User: The target is a bacterial DUF1905 domain-containing protein: MEGITVTVPLWRWQPATAPGAWYFVAIEGDAADRVRLAAISGQWLDGLRGFGSARVEARIGDSSWTTSVFPHRESGGWLLPVKAAIRKAEGLGEGDAVTVTVSL

The starting binder is a nanobody: QWQLVESGGGLVQAGGSLRLSCTASGFIFIEYAMGWYRQTAGNEREWVAFIIFDGSTNYADSVKGRFTISRDNAKNTVYLQMNSLKPEDTAVYYCAAEAVGPDRSFHWGQGTPVTVSS

Predicted starting complex, target first:
Amino acid sequence: MEGITVTVPLWRWQPATAPGAWYFVAIEGDAADRVRLAAISGQWLDGLRGFGSARVEARIGDSSWTTSVFPHRESGGWLLPVKAAIRKAEGLGEGDAVTVTVSL
Amino acid sequence: QWQLVESGGGLVQAGGSLRLSCTASGFIFIEYAMGWYRQTAGNEREWVAFIIFDGSTNYADSVKGRFTISRDNAKNTVYLQMNSLKPEDTAVYYCAAEAVGPDRSFHWGQGTPVTVSS
Repeated sequence: MEGITVTVPLWRWQPATAPGAWYFVAIEGDAADRVRLAAISGQWLDGLRGFGSARVEARIGDSSWTTSVFPHRESGGWLLPVKAAIRKAEGLGEGDAVTVTVSL
Repeated sequence: QWQLVESGGGLVQAGGSLRLSCTASGFIFIEYAMGWYRQTAGNEREWVAFIIFDGSTNYADSVKGRFTISRDNAKNTVYLQMNSLKPEDTAVYYCAAEAVGPDRSFHWGQGTPVTVSS
């Protein structure tokens, strides 16, 4: 399957009562629908109501890795965690526009 | 109605091990980060460990190398494996769930007491 590409800001999430931060890109709108349809076709869904996480190959710049996207119903889409090794390799910080491609 | 139910606490000798469990219901577990906290009398709750839905973890320095947090998304359950226990680990241990994102939904369990004797 061809990849689904978005350009979206990298956003930072901090737990309310614990130290640390995690970084995500949100895949929303038509791109999120395409991920959902591809995941249904690929039979890679885990979790409740037929839609849990979906296994993807992610690419940002020169970095490619296998990971999962997670449903995020408040945004209407999917969250892709962007771990520190990827952020360091690609020079990414909070608020940076990130072009990410996910393939199912 | 959401619920977090902890279990596995008890009395254990120093150097021993316990495994705490926390079973969640009433919310979509995979959308939540899960954590363990502990509290001694007269003190604020202290963060112990945290795990987000992709399995990545973080630990308080006082427990690194001794405690392991894990989650089983199929069972809506988070665990805390506590090894090499010290009397200083004596506390009431609380499970917590926090929605990732702007909503900031946050749920506490009722707590499970752990006593480590010397």

Where do they meet?

Advisor: At an aromatic patch formed by target W13, W22, F24 and F70, and along the target loop from P15 to A21. All three binder CDRs take part, as do framework Y37 and W47. Numbering is sequential along each chain. Every structure and outcome here is computed, with nothing measured.

User: Binder I30 rests on target F70 and P71, while binder E98 lies against target W13, P15 and A16, hydrogen-bonding to the A16 backbone. What does I30->Y + E98->Y do?

Advisor: The modelled interface deteriorates. The mutant cannot be placed reliably, so its contacts are unknown, though the rings may be too bulky.

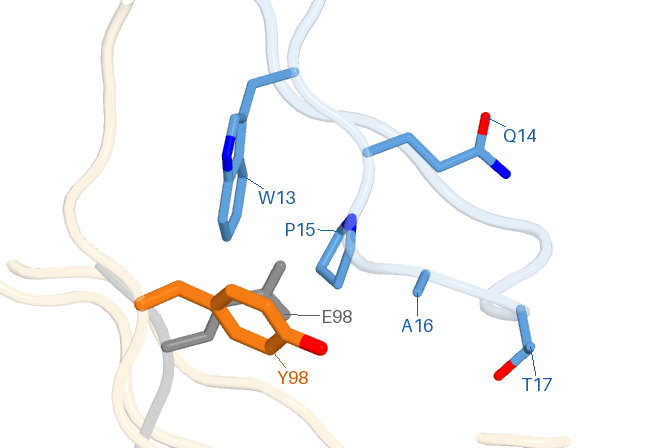
E98->Y beside target W13 to T17, with the old side chain gray, the new one orange and target residues blue. The close-ups each come from a single predicted structure, whose polar contacts are dashed; some don't hold up in repeat predictions, and the text doesn't count them.

User: And I52->N + R104->I? The isoleucine touches target W22 and F24, and the arginine bonds to the backbone of target Q14.

Advisor: A predicted loss, with no trustworthy pose. Giving up either a nonpolar contact or a hydrogen bond could be responsible.

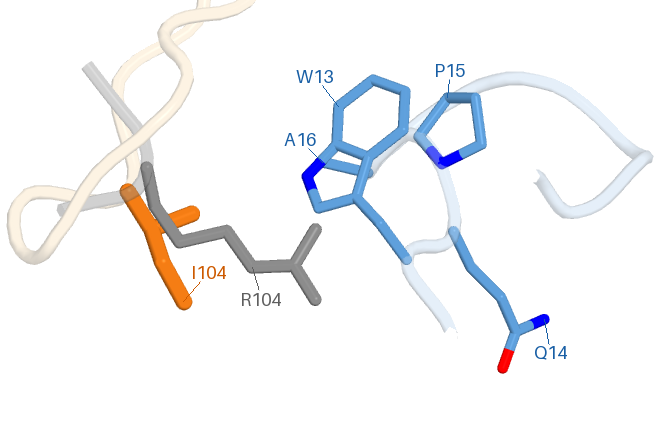
R104->I, overlaid on the earlier pose, near target W13 to A16.

User: What about I52->F + F106->Y, where the old phenylalanine meets target T17?

Advisor: The prediction is essentially unchanged, so the start remains the running best. Binder F52 meets target W13 and W22, while Y106 only grazes T17. Position 52 seems to trade one aromatic partner for another.

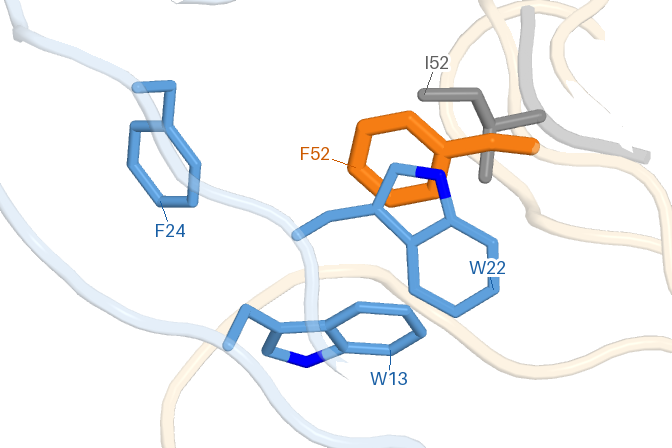
I52->F among target W13, W22 and F24.

User: Binder F53 sits against target F24 and F70, and E98 holds the target loop. How does F53->R + E98->R fare?

Advisor: It is far less likely to bind, by the model, and has no dependable pose. A charge on the aromatic patch and a lost hydrogen-bond acceptor at the loop are both plausible costs.

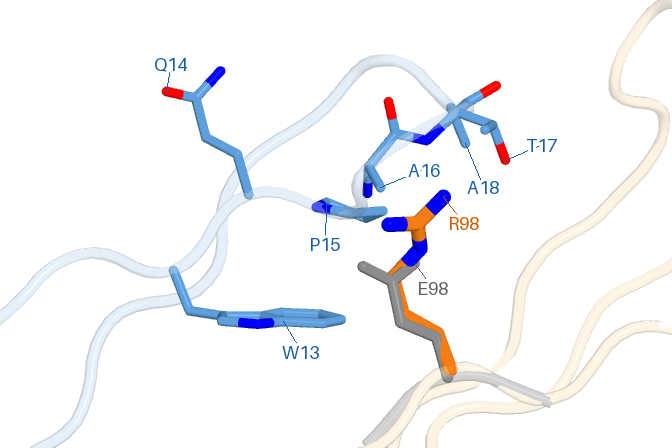
E98->R, overlaid on the earlier pose, beside target W13 to A18.

User: Binder D54 touches target F70 and P81. What happens with D54->L?

Advisor: There is no clear predicted change, and the edit is not kept. The binder adopts a different pose, with the leucine on target W13, F24 and L79, so this says little about leucine at the original spot.

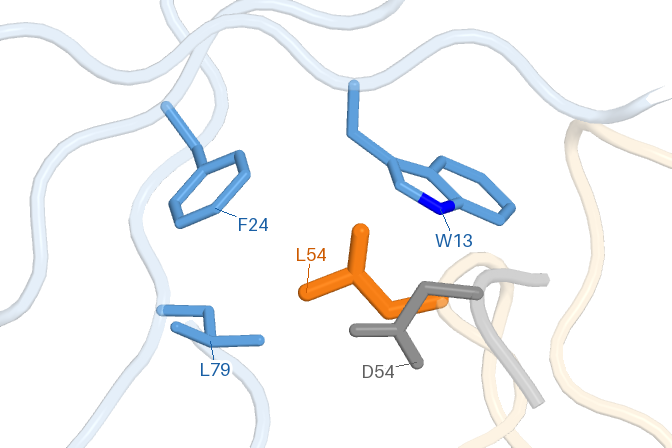
D54->L with target W13, F24 and L79, the old binder overlaid on the new pose.

User: What of N58->R + F106->Y? The old residues touch target W22 and T17, respectively.

Advisor: The modelled interface improves, making this the running best. The arginine keeps target W22 and bonds to the A21 backbone, while the tyrosine covers A16 and T17. Binder E98 also gains a bond to the T17 backbone. A firmer hold on the loop probably helps, though neither edit is tested alone.

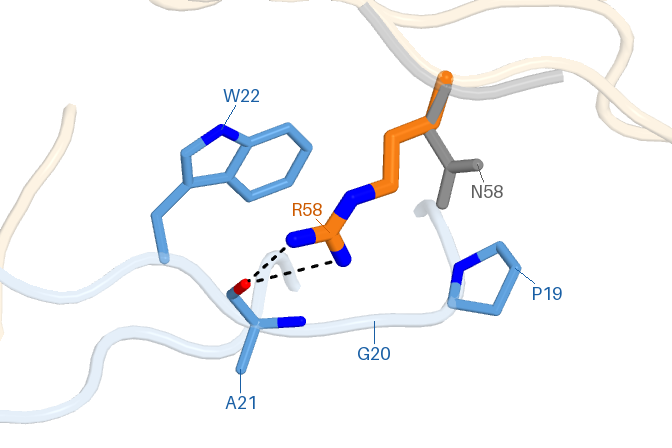
N58->R beside target P19 to W22.

User: From there, what does F53->V + R58->G do? The phenylalanine now touches target F24, F70 and L79, and the arginine holds A21 and W22.

Advisor: It brings a large predicted loss, with no reliable placement. Shortening both side chains presumably removes too much contact.

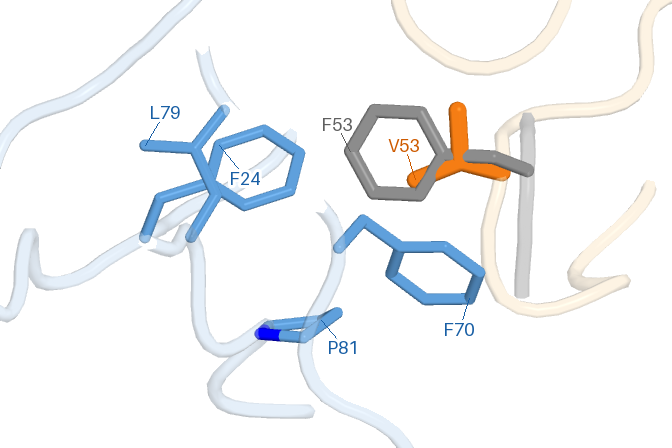
F53->V near target F24, F70, L79 and P81.

User: In the running best, D54 touches target F70 and P81 and forms a salt bridge with K83, while binder S56 grazes target W22. How about D54->F + S56->L?

Advisor: By the model, this mutant is less likely to bind. The phenylalanine meets target F51, S53 and F70, and the leucine meets P81. The salt bridge goes, and binder I30 and E31 leave target P71, which may outweigh the new packing.

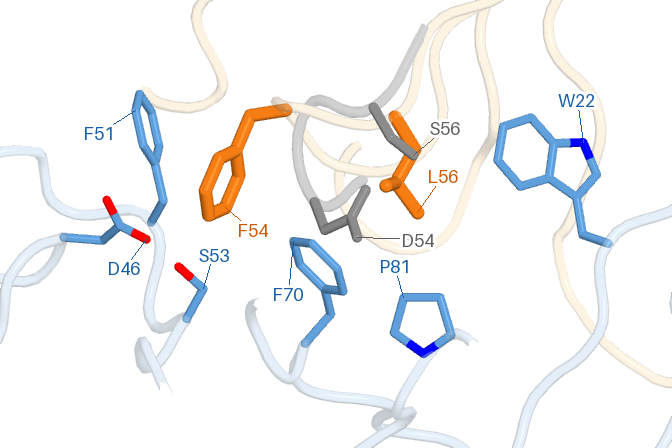
D54->F + S56->L near target F51, S53, F70 and P81, the old binder overlaid on the new pose.

User: Binder A99 brushes target W13. Binder V100 rests on target W13 and F24, its backbone bonded to H72. What follows from A99->I + V100->L?

Advisor: A predicted loss. The isoleucine still only brushes W13, and the leucine adds target W11 and L79 but loses the H72 bond. Binder CDR1 lets go of target P71, suggesting that extra bulk disturbs the fit.

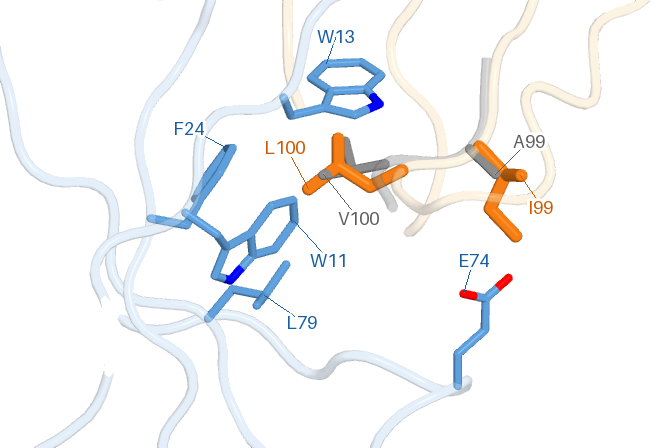
A99->I + V100->L among target W11, W13, F24 and L79.

User: And D54->M + V100->F, replacing the partners of target K83 and H72?

Advisor: The modelled interface deteriorates. The methionine scarcely reaches target F70, while the phenylalanine stays on W13 and F24. Both polar links vanish, a likely cause.

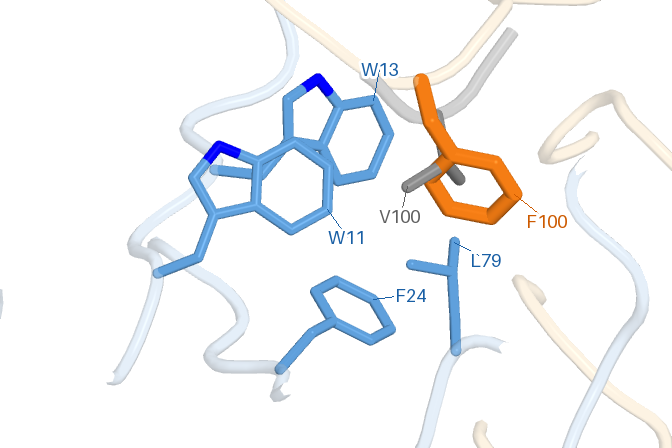
V100->F among target W11, W13, F24 and L79.

User: Binder E98 lies on target W13, P15 and A16 and bonds to A16 and T17. What does E98->D change?

Advisor: Binding becomes less likely, by the model. Aspartate keeps the hydrogen bonds but loses target W13, and binder I52 leaves target F24. Since the charge is the same, glutamate's extra length appears to matter.

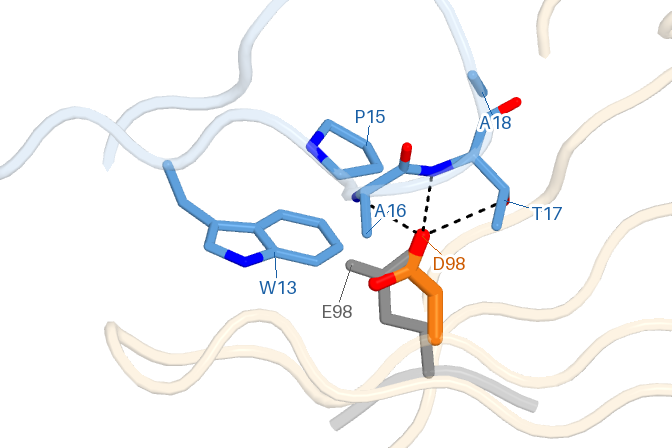
E98->D beside target W13, P15, A16 and T17.

User: What about I30->L + E98->S, changing that glutamate and the isoleucine on target F70 and P71?

Advisor: This is a predicted loss. The leucine adds target G52 and S53, but the serine retains only W13. Binder Y37 and Y106 gain bonds to the target A16 backbone, apparently too little to replace the glutamate's hold.

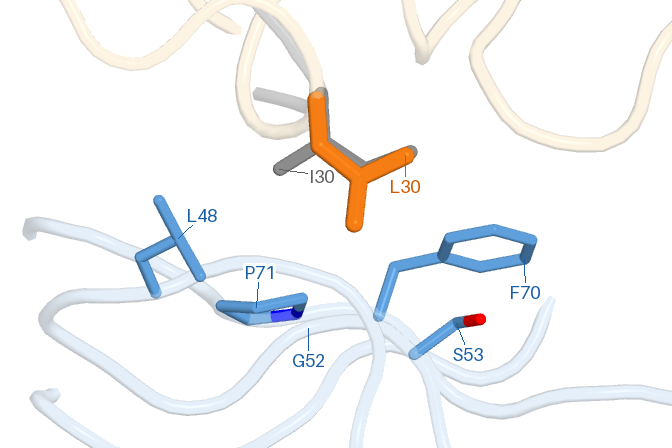
I30->L near target G52, S53, F70 and P71.

User: How does D54->Y + A99->I do? The aspartate pairs with target K83, and the alanine skims W13.

Advisor: The modelled interface deteriorates. The tyrosine keeps target F70 and P81 without the salt bridge, and the isoleucine adds nothing. Binder CDR1 again loses target P71, which may contribute.

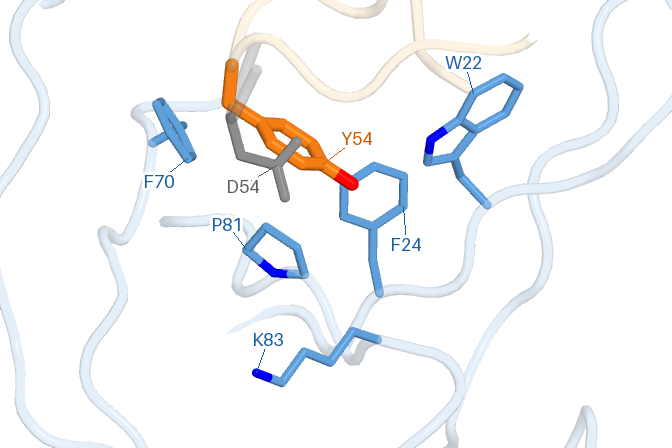
D54->Y near target F70, P81 and K83.

User: Binder V100 and G101 use their backbones to bond to target H72 and W13, respectively. What comes of V100->M + G101->L?

Advisor: A predicted loss. The pose changes, with the methionine on target W22, F24 and F70 and the leucine on W22. Neither bond survives, so this stretch of CDR3 may lack room for larger residues.

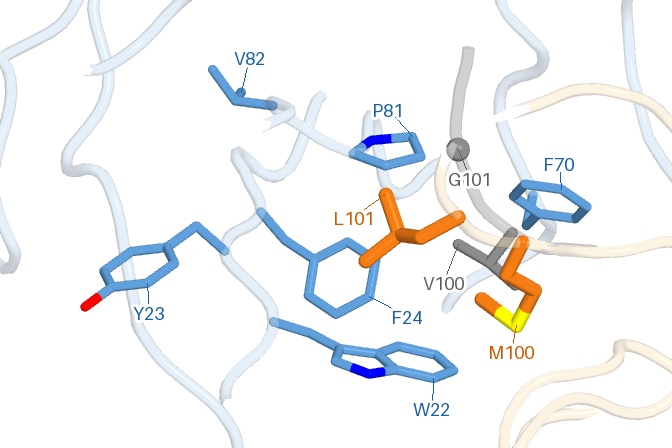
V100->M + G101->L near target W22, F24 and F70, the old binder overlaid on the new pose.

User: Binder I28 leans on target R73. What about I28->V?

Advisor: The prediction stays about level, and the running best stands. Valine hardly reaches R73, suggesting that this contact matters little.

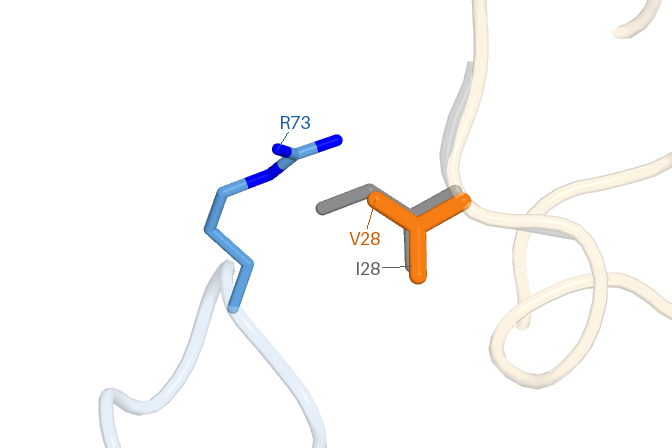
I28->V beside target R73.

User: And F53->M + S56->D? The phenylalanine contacts target F24, F70 and L79, and the serine just reaches W22.

Advisor: The modelled interface improves greatly, and both edits enter the running best. The methionine keeps target F24 and F70, and the aspartate hydrogen-bonds to W22, though binder I52 loses F24. Flexible nonpolar packing, the added bond or both could explain it.

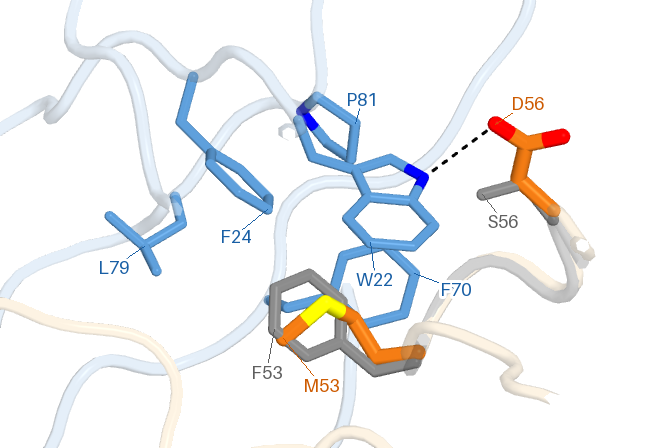
F53->M + S56->D among target W22, F24 and F70.

User: Binder R58 and E98 bond to the target loop, at A21 and at A16 and T17. What does R58->E + E98->G do?

Advisor: The mutant is much less likely to bind, by the model, and its pose is uncertain. Glutamate cannot donate arginine's hydrogen bond and glycine has no side chain, so both holds on the loop probably fail.

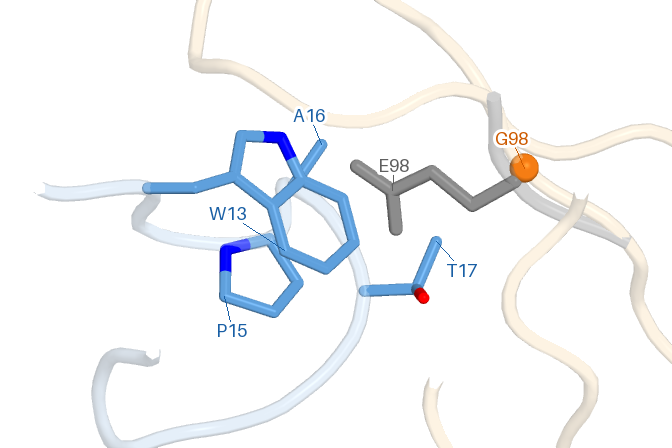
E98->G, overlaid on the earlier pose, near target W13, P15, A16 and T17.

User: Binder A33 touches target W13, to which the binder's G101 backbone bonds. How does A33->L + G101->Q fare?

Advisor: The predicted loss is large. The leucine reaches target W13, P15 and W22, but the glutamine makes only glancing contacts and lacks the bond. Binder F50 leaves W13 and binder Y106 leaves the loop, consistent with crowding.

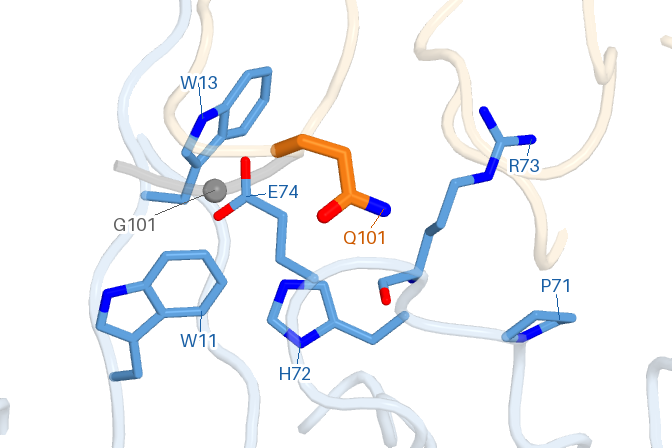
G101->Q near target W13, H72, R73 and E74.

User: Binder D56 hydrogen-bonds to target W22. What happens with D56->Q?

Advisor: A predicted gain makes this the running best. Glutamine gives up that bond and lies against target W22 and K83, while binder I52 regains target F24. Reach may count for more here than negative charge.

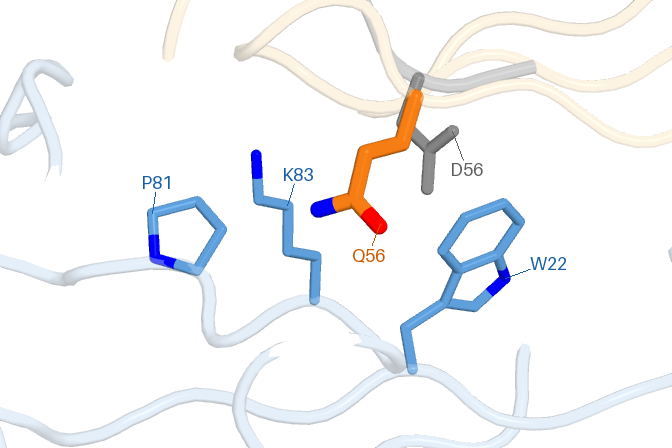
D56->Q beside target W22, P81 and K83.

User: Which design is best overall, and what does this target want?

Advisor: The best carries F53->M + S56->Q + N58->R + F106->Y and is far more likely to bind than the start, by the model: QWQLVESGGGLVQAGGSLRLSCTASGFIFIEYAMGWYRQTAGNEREWVAFIIMDGQTRYADSVKGRFTISRDNAKNTVYLQMNSLKPEDTAVYYCAAEAVGPDRSYHWGQGTPVTVSS

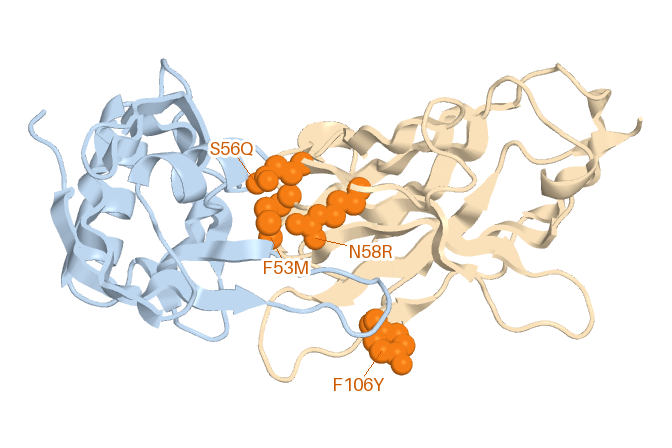
The final complex, with the target pale blue, the binder pale orange and side chains changed from the start as orange spheres.

The predictions favor nonpolar cover for the target's aromatic patch, supplied by binder F50, I52, M53 and V100, with long, neutral Q56 alongside. For the target loop they favor hydrogen-bonding side chains with enough reach, E98 and R58, supported by binder Y37, W47 and Y106. They also favor keeping binder D54 and the CDR1 contacts with target P71.

They disfavor shortening or replacing binder E98. Mutants that enlarge binder A33, A99, V100 or G101, all close to target W13, also fare worse, although that evidence comes from paired edits.